Interviewer: What is the target?

Designer: It is bS20, a protein of the small ribosomal subunit, from Planctomycetota. The site is a helical surface rich in arginine, and the binder is a nanobody.

Interviewer: The target sequence is: MPNSNSATKRLRQNVTRRDRNRAVKSDLRTQLRKVHAAVAAGDVATAEAEFIVVAKKLDQAGSSKIMHRNTASRTKSRLQKAIKAVKQKAAQ

The starting nanobody is: QVQLVETGGGLVQPGGSLKLSCAASGSTSGIDDMGWYRQAPGKQRELVATMTSGGGIRSEDSVKGRFTISRDNAKNTVYLQMNSLKPEDTAVYYCNALVEDDGWDFYWGQGTQVTVSS

In silico complex, binder last:
């Protein structure tokens, strides 16, 4: 039978990691909502400021493997396109 | 691509009730958060309430106790039961969905007008 201390340690580590991952994803959702609300309102300044915050958090999530790096990169790209579109309309 | 269609808006007297519905269609398998925002004339769009697929709820303080968000995940539909409506609740109400599918994206409906007036 496997060592019960080793099996117990792995189980506890998995639960702690899962809880932390949920918290990080919940925070990302909150930050994404802020960017998206600013974009919908046409508020370029707020959208750009909030994008800087969420881009850093997306990079951190990708680096720590909470999120696949490609998922983080594509999410940033989609937000940048949305902000660029709002910025271009505002300059017209 | 996900399409969101809001229904249930209208004109109602103060103290009245309305129930908003928002159905998602298209590529719906990645939908997580669904919820409601509103935009009153001359104001910024603000969060009203959101619900995750797991049932986690976030609501604005001014609507707590009066508005109740619910979901039918099988139908990809989110609801907003609005009770004790006030003239201050007058706004266009927008459905919103967070989709997690090879990246995160937000989708908006076209909005439904809610008017609370005598």
């Amino acid at each position: 039978m496997p060592n019960s201390n080793s099996a117990t340690k792995r189980l506890r580590q998995n639960v702690t990691r899962r809880d932390r991952n949920r918290a990080v994803k919940s925070d990302l959702r909150t930050q994404l909502r802020k960017v998206h609300a600013a974009v919908a309102a046409g508020d370029v300044a707020t959208a750009e400021a909030e994008f800087i915050v969420v881009a850093k958090k997306l990079d951190q999530a990708g680096s720590s493997k909470i999120m696949h790096r490609n998922t983080a990169s594509r999410t940033k790209s989609r937000l940048q396109k949305a902000i660029k579109a709002v910025k271009q309309k505002a300059a017209q | 691509q996900v399409q969101l269609v809001e229904t249930g808006g209208g004109l109602v007297q103060p103290g009245g009730s309305l129930k908003l519905s928002c159905a998602a269609s298209g590529s719906t398998s990645g939908i997580d958060d669904m919820g409601w925002y509103r935009q009153a004339p001359g104001k910024q769009r603000e969060l009203v309430a959101t619900m995750t697929s797991g049932g986690g709820i976030r609501s604005e303080d001014s609507v707590k106790g009066r508005f109740t968000i619910s979901r039918d995940n099988a139908k990809n539909t989110v609801y907003l039961q609005m009770n004790s409506l006030k003239p201050e609740d007058t706004a266009v109400y927008y459905c919103n969905a967070l989709v997690e599918d090879d990246g995160w994206d937000f989708y908006w409906g076209q909005g439904t007008q809610v008017t609370v007036s005598s």

I number each chain sequentially, without an antibody scheme. What is the evidence here?

Designer: Every structure and outcome comes from a prediction model, and no binding has been measured.

Interviewer: What happens with isoleucine in place of the nanobody's Leu98, in CDR3?

Designer: Predicted affinity holds about level. Leucine lies against the target's Arg29, and the similarly sized isoleucine reaches Arg33 too. The added contact brings no clear benefit, so the starting sequence remains the working design.

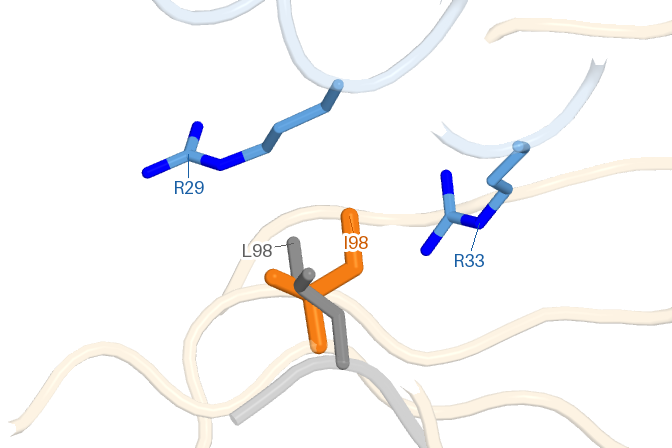
Isoleucine in place of Leu98 beside Arg29 and Arg33, with the old side chain gray, the new one orange and target residues blue. Here and below, any dashes link polar atoms that lie close in one sampled model; only those that persist from model to model count as bonds in the text.

Interviewer: And glutamate in place of Asp102, also in CDR3?

Designer: Predicted binding is essentially unchanged. The longer acid keeps the packing and salt bridge with the target's Arg74, though a backbone hydrogen bond to Arg78 disappears. Either acid seems to serve, and aspartate stays.

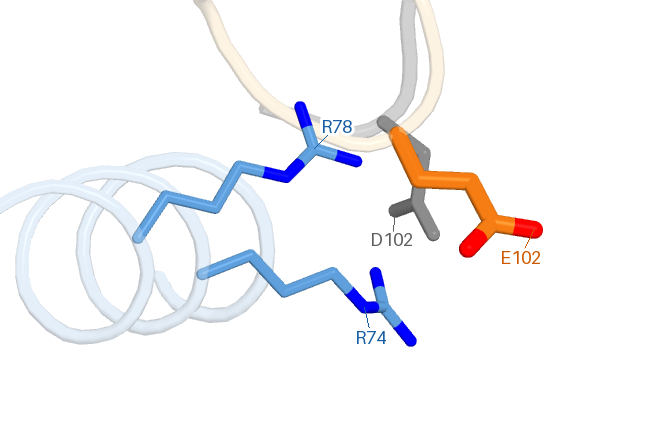
Glutamate in place of Asp102, with target Arg74 and Arg78.

Interviewer: What about tyrosine in place of both Asp33, in CDR1, and Asp105, in CDR3?

Designer: That is predicted to weaken binding. The nanobody's Asp33 forms salt bridges with the target's Arg29 and Arg33, while Asp105 rests against Arg78. Removing two acids beside so much positive charge may be the cost, but the variant cannot be placed reliably and is dropped.

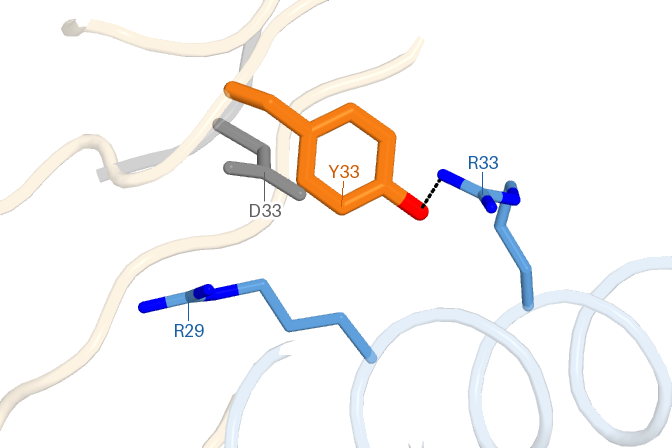
Tyrosine in place of Asp33, with target Arg29 and Arg33.

Interviewer: Suppose we put lysine in place of Asp102 and threonine in place of Gly103.

Designer: The variant is about as likely to bind, by the model. Lysine gives up the salt bridge and only grazes the target's Asn70, Thr71 and Arg74. Threonine settles against Arg74, Thr75 and Arg78, where glycine makes little contact. The effects may cancel, and neither edit is kept.

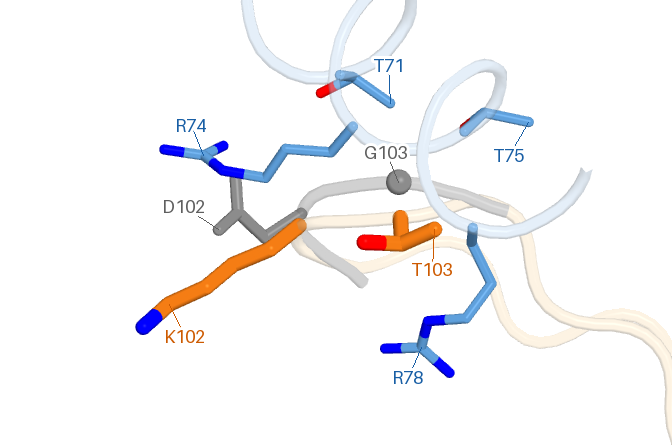
Lysine in place of Asp102 and threonine in place of Gly103, with target Thr71, Arg74, Thr75 and Arg78.

Interviewer: How about glycine in place of Arg58 in CDR2, with tyrosine in place of Asp102 and tryptophan in place of Phe106 in CDR3?

Designer: Predicted affinity falls, so we pass on it. In the working design, Arg58 hydrogen-bonds to the target's Thr30, Asp102 pairs with Arg74, and Phe106 sits against Leu32, Arg33 and His36. Larger rings might crowd the interface, but the variant's pose is too uncertain to tell.

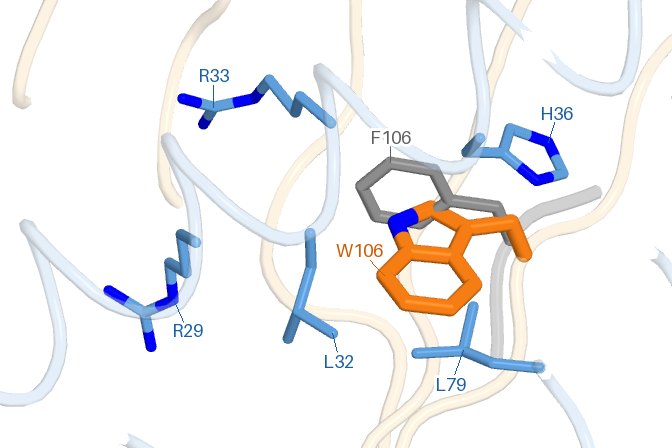
Tryptophan in place of Phe106, with target Arg29, Leu32, Arg33, His36 and Leu79.

Interviewer: And tyrosine in place of Asp33, with leucine in place of Phe106?

Designer: It is a poorer predicted binder, with no dependable pose, and is set aside. It removes the acid that pairs with the target's Arg29 and Arg33, along with the ring against Leu32. Both variants carrying Tyr33 fare worse, though neither isolates it.

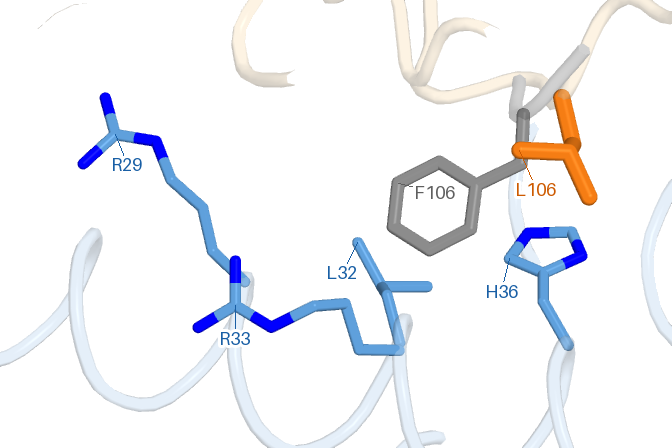
Leucine in place of Phe106, with target Arg29, Leu32, Arg33 and His36.

Interviewer: What comes of tyrosine in place of Asp32, in CDR1, and asparagine in place of Phe106?

Designer: The pair is predicted to impair binding. Asp32 normally makes a salt bridge with the target's Arg29, and a small polar asparagine seems ill suited to covering Leu32. With no trustworthy pose, either could be responsible. Both are discarded.

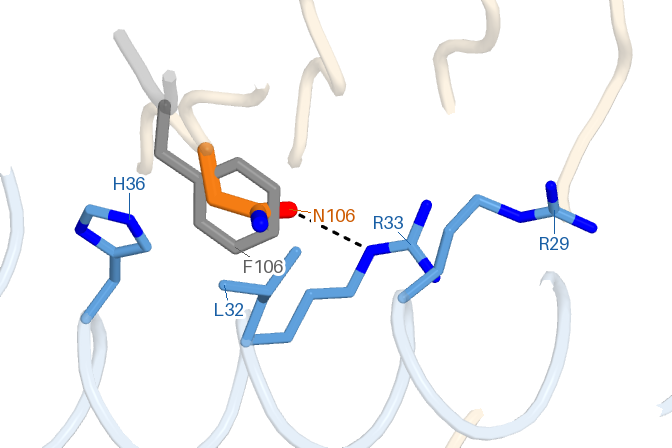
Asparagine in place of Phe106, with target Arg29, Leu32, Arg33 and His36.

Interviewer: What does serine in place of Arg58 do?

Designer: Predicted affinity scarcely moves. Arginine bonds to the target's Thr30 but also puts a positive charge near Arg33. Serine makes no lasting contact, shedding both the bond and the likely repulsion. The position appears dispensable, and the working design stands.

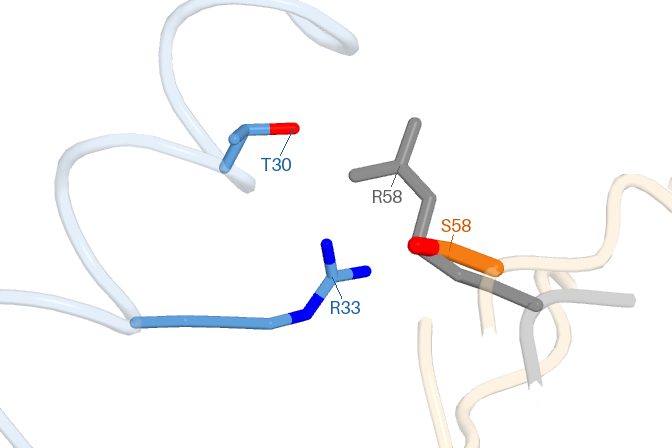
Serine in place of Arg58, with target Thr30 and Arg33.

Interviewer: And isoleucine in place of Phe106?

Designer: It is a comparable predicted binder. Isoleucine covers the same target residues, Leu32, Arg33 and His36. A few contacts appear elsewhere, while the nanobody's framework Trp108 leaves His36. Phenylalanine stays, but a nonpolar side chain without a ring can apparently do the job.

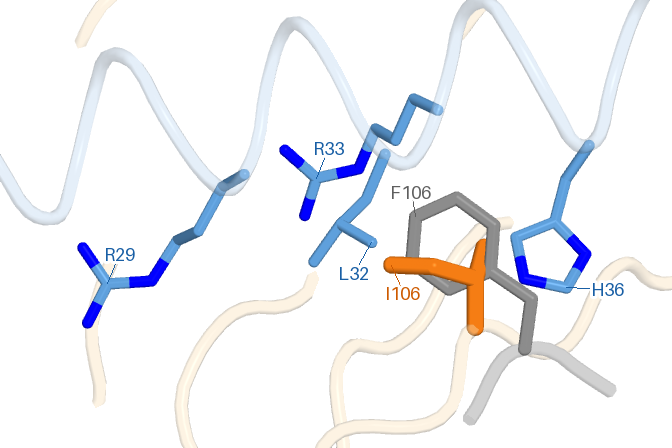
Isoleucine in place of Phe106, with target Arg29, Leu32, Arg33 and His36.

Interviewer: What about proline in place of Trp104, in CDR3?

Designer: That is predicted to strengthen binding, and it becomes the working design. Tryptophan spreads over the target's Lys25, Leu28, Arg29, Leu32 and Met67, with a backbone hydrogen bond to Thr75. Proline keeps only Leu32 and Met67. The nanobody's Tyr37 and Asn96 now hydrogen-bond to the target's Arg33, and Phe106 reaches Arg29, while Asp32 and Asp33 each lose a salt bridge. Perhaps the compact, rigid proline lets the loop seat differently.

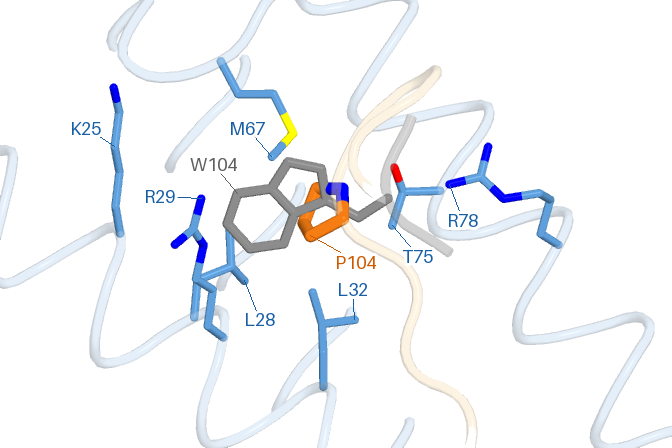
Proline in place of Trp104, with target Lys25, Leu28, Arg29, Leu32, Met67, Thr75 and Arg78.

Interviewer: From there, how do leucine in place of Gly103 and tyrosine in place of Phe106 fare?

Designer: Predicted affinity falls sharply, and no convincing pose emerges. Gly103 lies just off the target's Thr71, Thr75 and Arg78, where leucine might not fit. Tyrosine adds a hydroxyl to the ring that meets Leu32 and His36. This variant can't separate the two, and we keep neither.

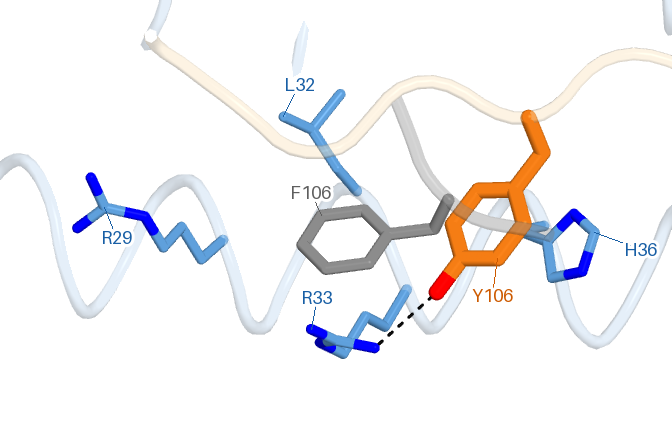
Tyrosine in place of Phe106, with target Arg29, Leu32, Arg33 and His36.

Interviewer: Take tyrosine in place of Asp102, phenylalanine in place of Gly103 and isoleucine in place of Pro104.

Designer: That variant is less likely to bind, by the model, and is dropped. Asp102 by now forms salt bridges with the target's Arg74 and Arg78, and Pro104 rests on Leu32 and Met67. Three bulkier residues in a row could distort the loop, although their placement is unresolved.

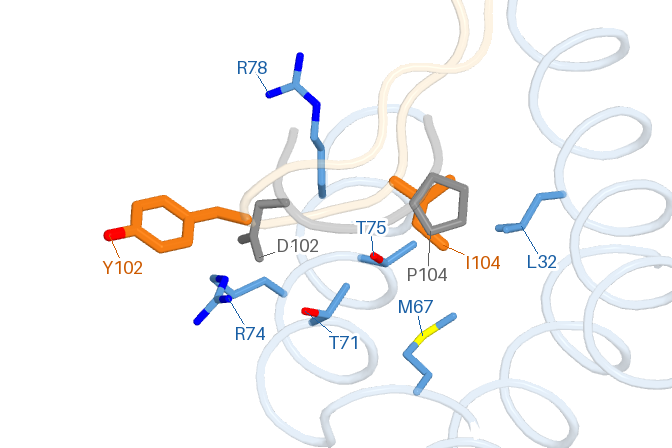
Isoleucine in place of Pro104 and tyrosine in place of Asp102, with target Leu32, Met67, Thr71, Arg74, Thr75 and Arg78.

Interviewer: And glutamate in place of Asn96, at the base of CDR3, with tyrosine in place of Phe106?

Designer: Together they are predicted to improve binding, and both enter the working design. Glutamate turns asparagine's hydrogen bond with the target's Arg33 into a salt bridge. Tyrosine keeps the packing on Leu32, Arg33 and His36 and the backbone bond to His36, though it lets go of Arg29, and Pro104 leaves Met67. The charge pairing is a plausible cause, but neither edit is isolated. Tyrosine fits here, which casts suspicion on the earlier Leu103.

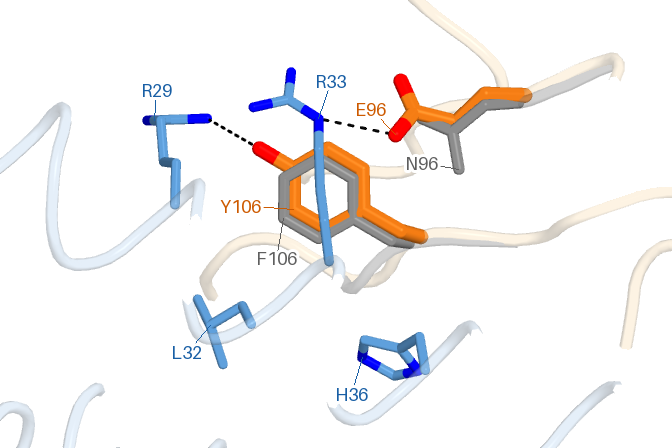
Tyrosine in place of Phe106 and glutamate in place of Asn96, with target Arg29, Leu32, Arg33 and His36.

Interviewer: What if aspartate goes in place of both Leu98 and Tyr106?

Designer: It is a much poorer predicted binder, lacking any reliable pose, so both are rejected. Leu98 only brushes the target's Arg29, but Tyr106 covers Leu32, Arg33 and His36. Even on a basic surface, a short acid probably cannot replace that packing.

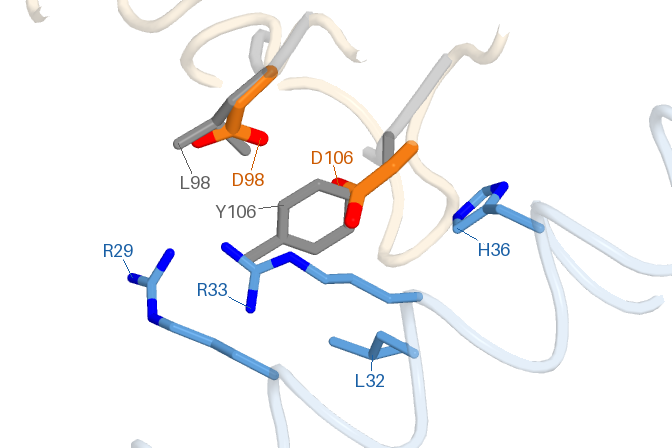
Aspartate in place of Tyr106 and Leu98, laid onto the earlier design's pose, with target Arg29, Leu32, Arg33 and His36.

Interviewer: How about phenylalanine in place of Leu98, leucine in place of Gly103 and glutamate in place of Asp105?

Designer: These are predicted to weaken binding greatly, and none is kept. Leu98 and Gly103 hardly meet the target, whereas Asp105 has a salt bridge with its Arg78. Leu103 again accompanies a steep drop, but the uncertain pose leaves the cause open.

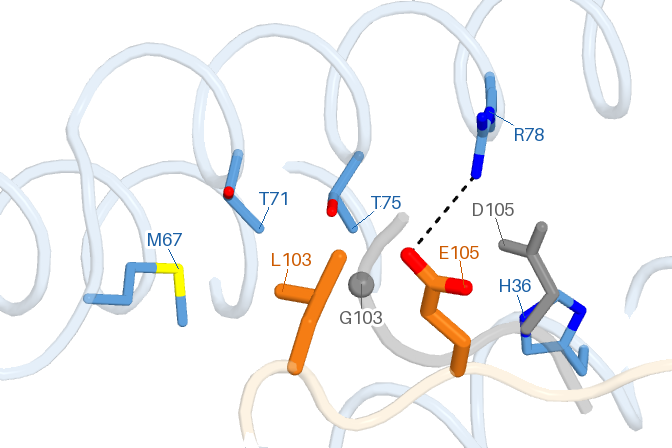
Leucine in place of Gly103 and glutamate in place of Asp105, with target His36, Met67, Thr71, Thr75 and Arg78.

Interviewer: And glycine in place of Asp102?

Designer: Predicted affinity falls steeply, so aspartate stays. Its salt bridges to the target's Arg74 and Arg78 and its backbone bond to Arg78 give way to just a backbone bond to Arg74. The nanobody's Glu100 also loses a salt bridge with Arg29. In this version of the loop, nothing seems to make up for those losses.

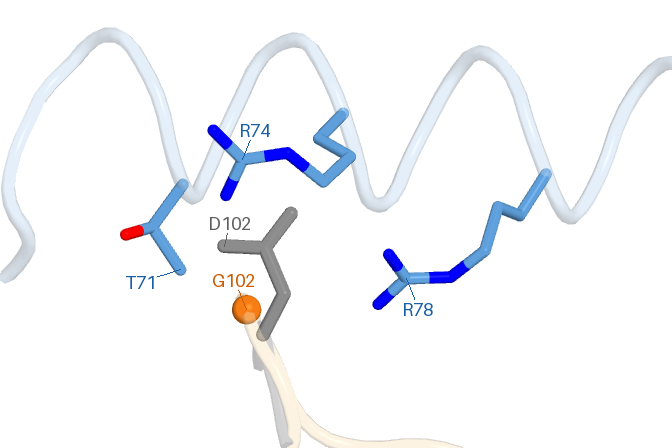
Glycine in place of Asp102, with target Thr71, Arg74 and Arg78.

Interviewer: What about arginine in place of Asp101, glycine in place of Asp102 and glutamine in place of Asp105?

Designer: That is a better predicted binder, and it becomes the working design. Asp101 has no stable contact, whereas Arg101 makes a backbone hydrogen bond to the target's Arg78. Gly102 now makes backbone bonds to both Arg74 and Arg78, and Gln105 lies against Arg78 without the old salt bridge. The contacts don't fully explain a gain from removing three acids here. A changed loop shape may be involved, since glycine's effect depends on its neighbors.

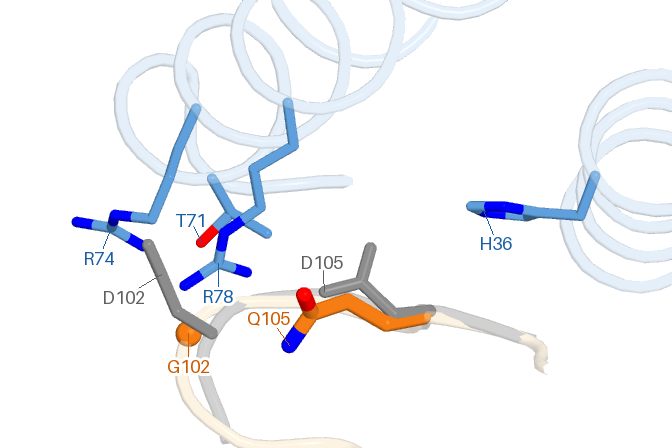
Glycine in place of Asp102 and glutamine in place of Asp105, with target His36, Thr71, Arg74 and Arg78.

Interviewer: And leucine in place of Arg101, phenylalanine in place of Gly102 and glycine in place of Tyr106?

Designer: The variant is far less likely to bind, by the model, and has no credible pose. It alters both residues making backbone bonds to the target's Arg78 and strips away the ring against Arg29, Leu32, Arg33 and His36. Either loss could matter, and we keep none of the edits.

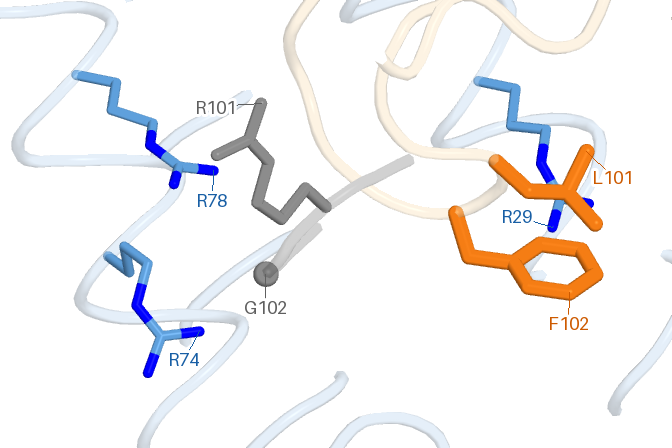
Phenylalanine in place of Gly102 and leucine in place of Arg101, laid onto the earlier design's pose, with target Arg29, Arg74 and Arg78.

Interviewer: Which design comes out best?

Designer: The one carrying Glu96, Arg101, Gly102, Pro104, Gln105 and Tyr106. It is a far better predicted binder than the start, with a confidently modelled interface.

Its sequence is: QVQLVETGGGLVQPGGSLKLSCAASGSTSGIDDMGWYRQAPGKQRELVATMTSGGGIRSEDSVKGRFTISRDNAKNTVYLQMNSLKPEDTAVYYCEALVERGGPQYYWGQGTQVTVSS

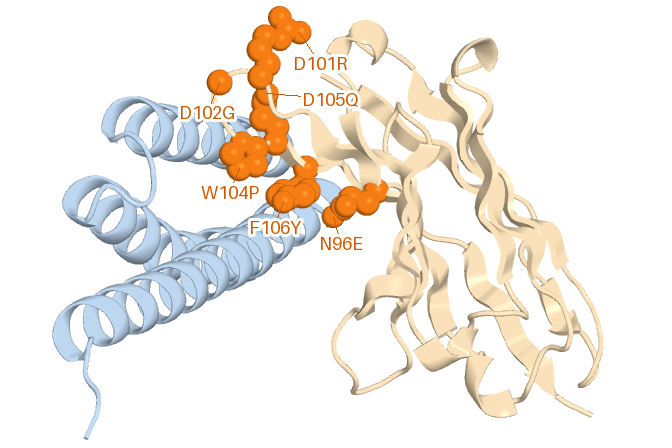
The whole final complex, with the target pale blue, the binder pale orange and side chains that differ from the start as orange spheres.

Interviewer: So what does this target want from a binder?

Designer: The predictions favor surrounding the target's Arg33 with an acid at nanobody position 96, the framework's Tyr37 and Trp108, and a sizeable ring or nonpolar side chain at 106. That side chain also covers the target's Leu32 and His36, beside a compact proline at 104. The target's Arg74 and Arg78 can be met by an acid at 102, or by backbone bonds when Arg101, Gly102 and Gln105 come together.

They disfavor glycine at 102 as a lone edit. Variants with bulky residues at 102 or 103, tyrosine replacing the CDR1 acids, or glycine, asparagine or aspartate at 106 also fare worse, though always alongside other edits. Despite all the target's arginine, the predictions favor a well-placed acid and a loop that fits over simply adding negative charge.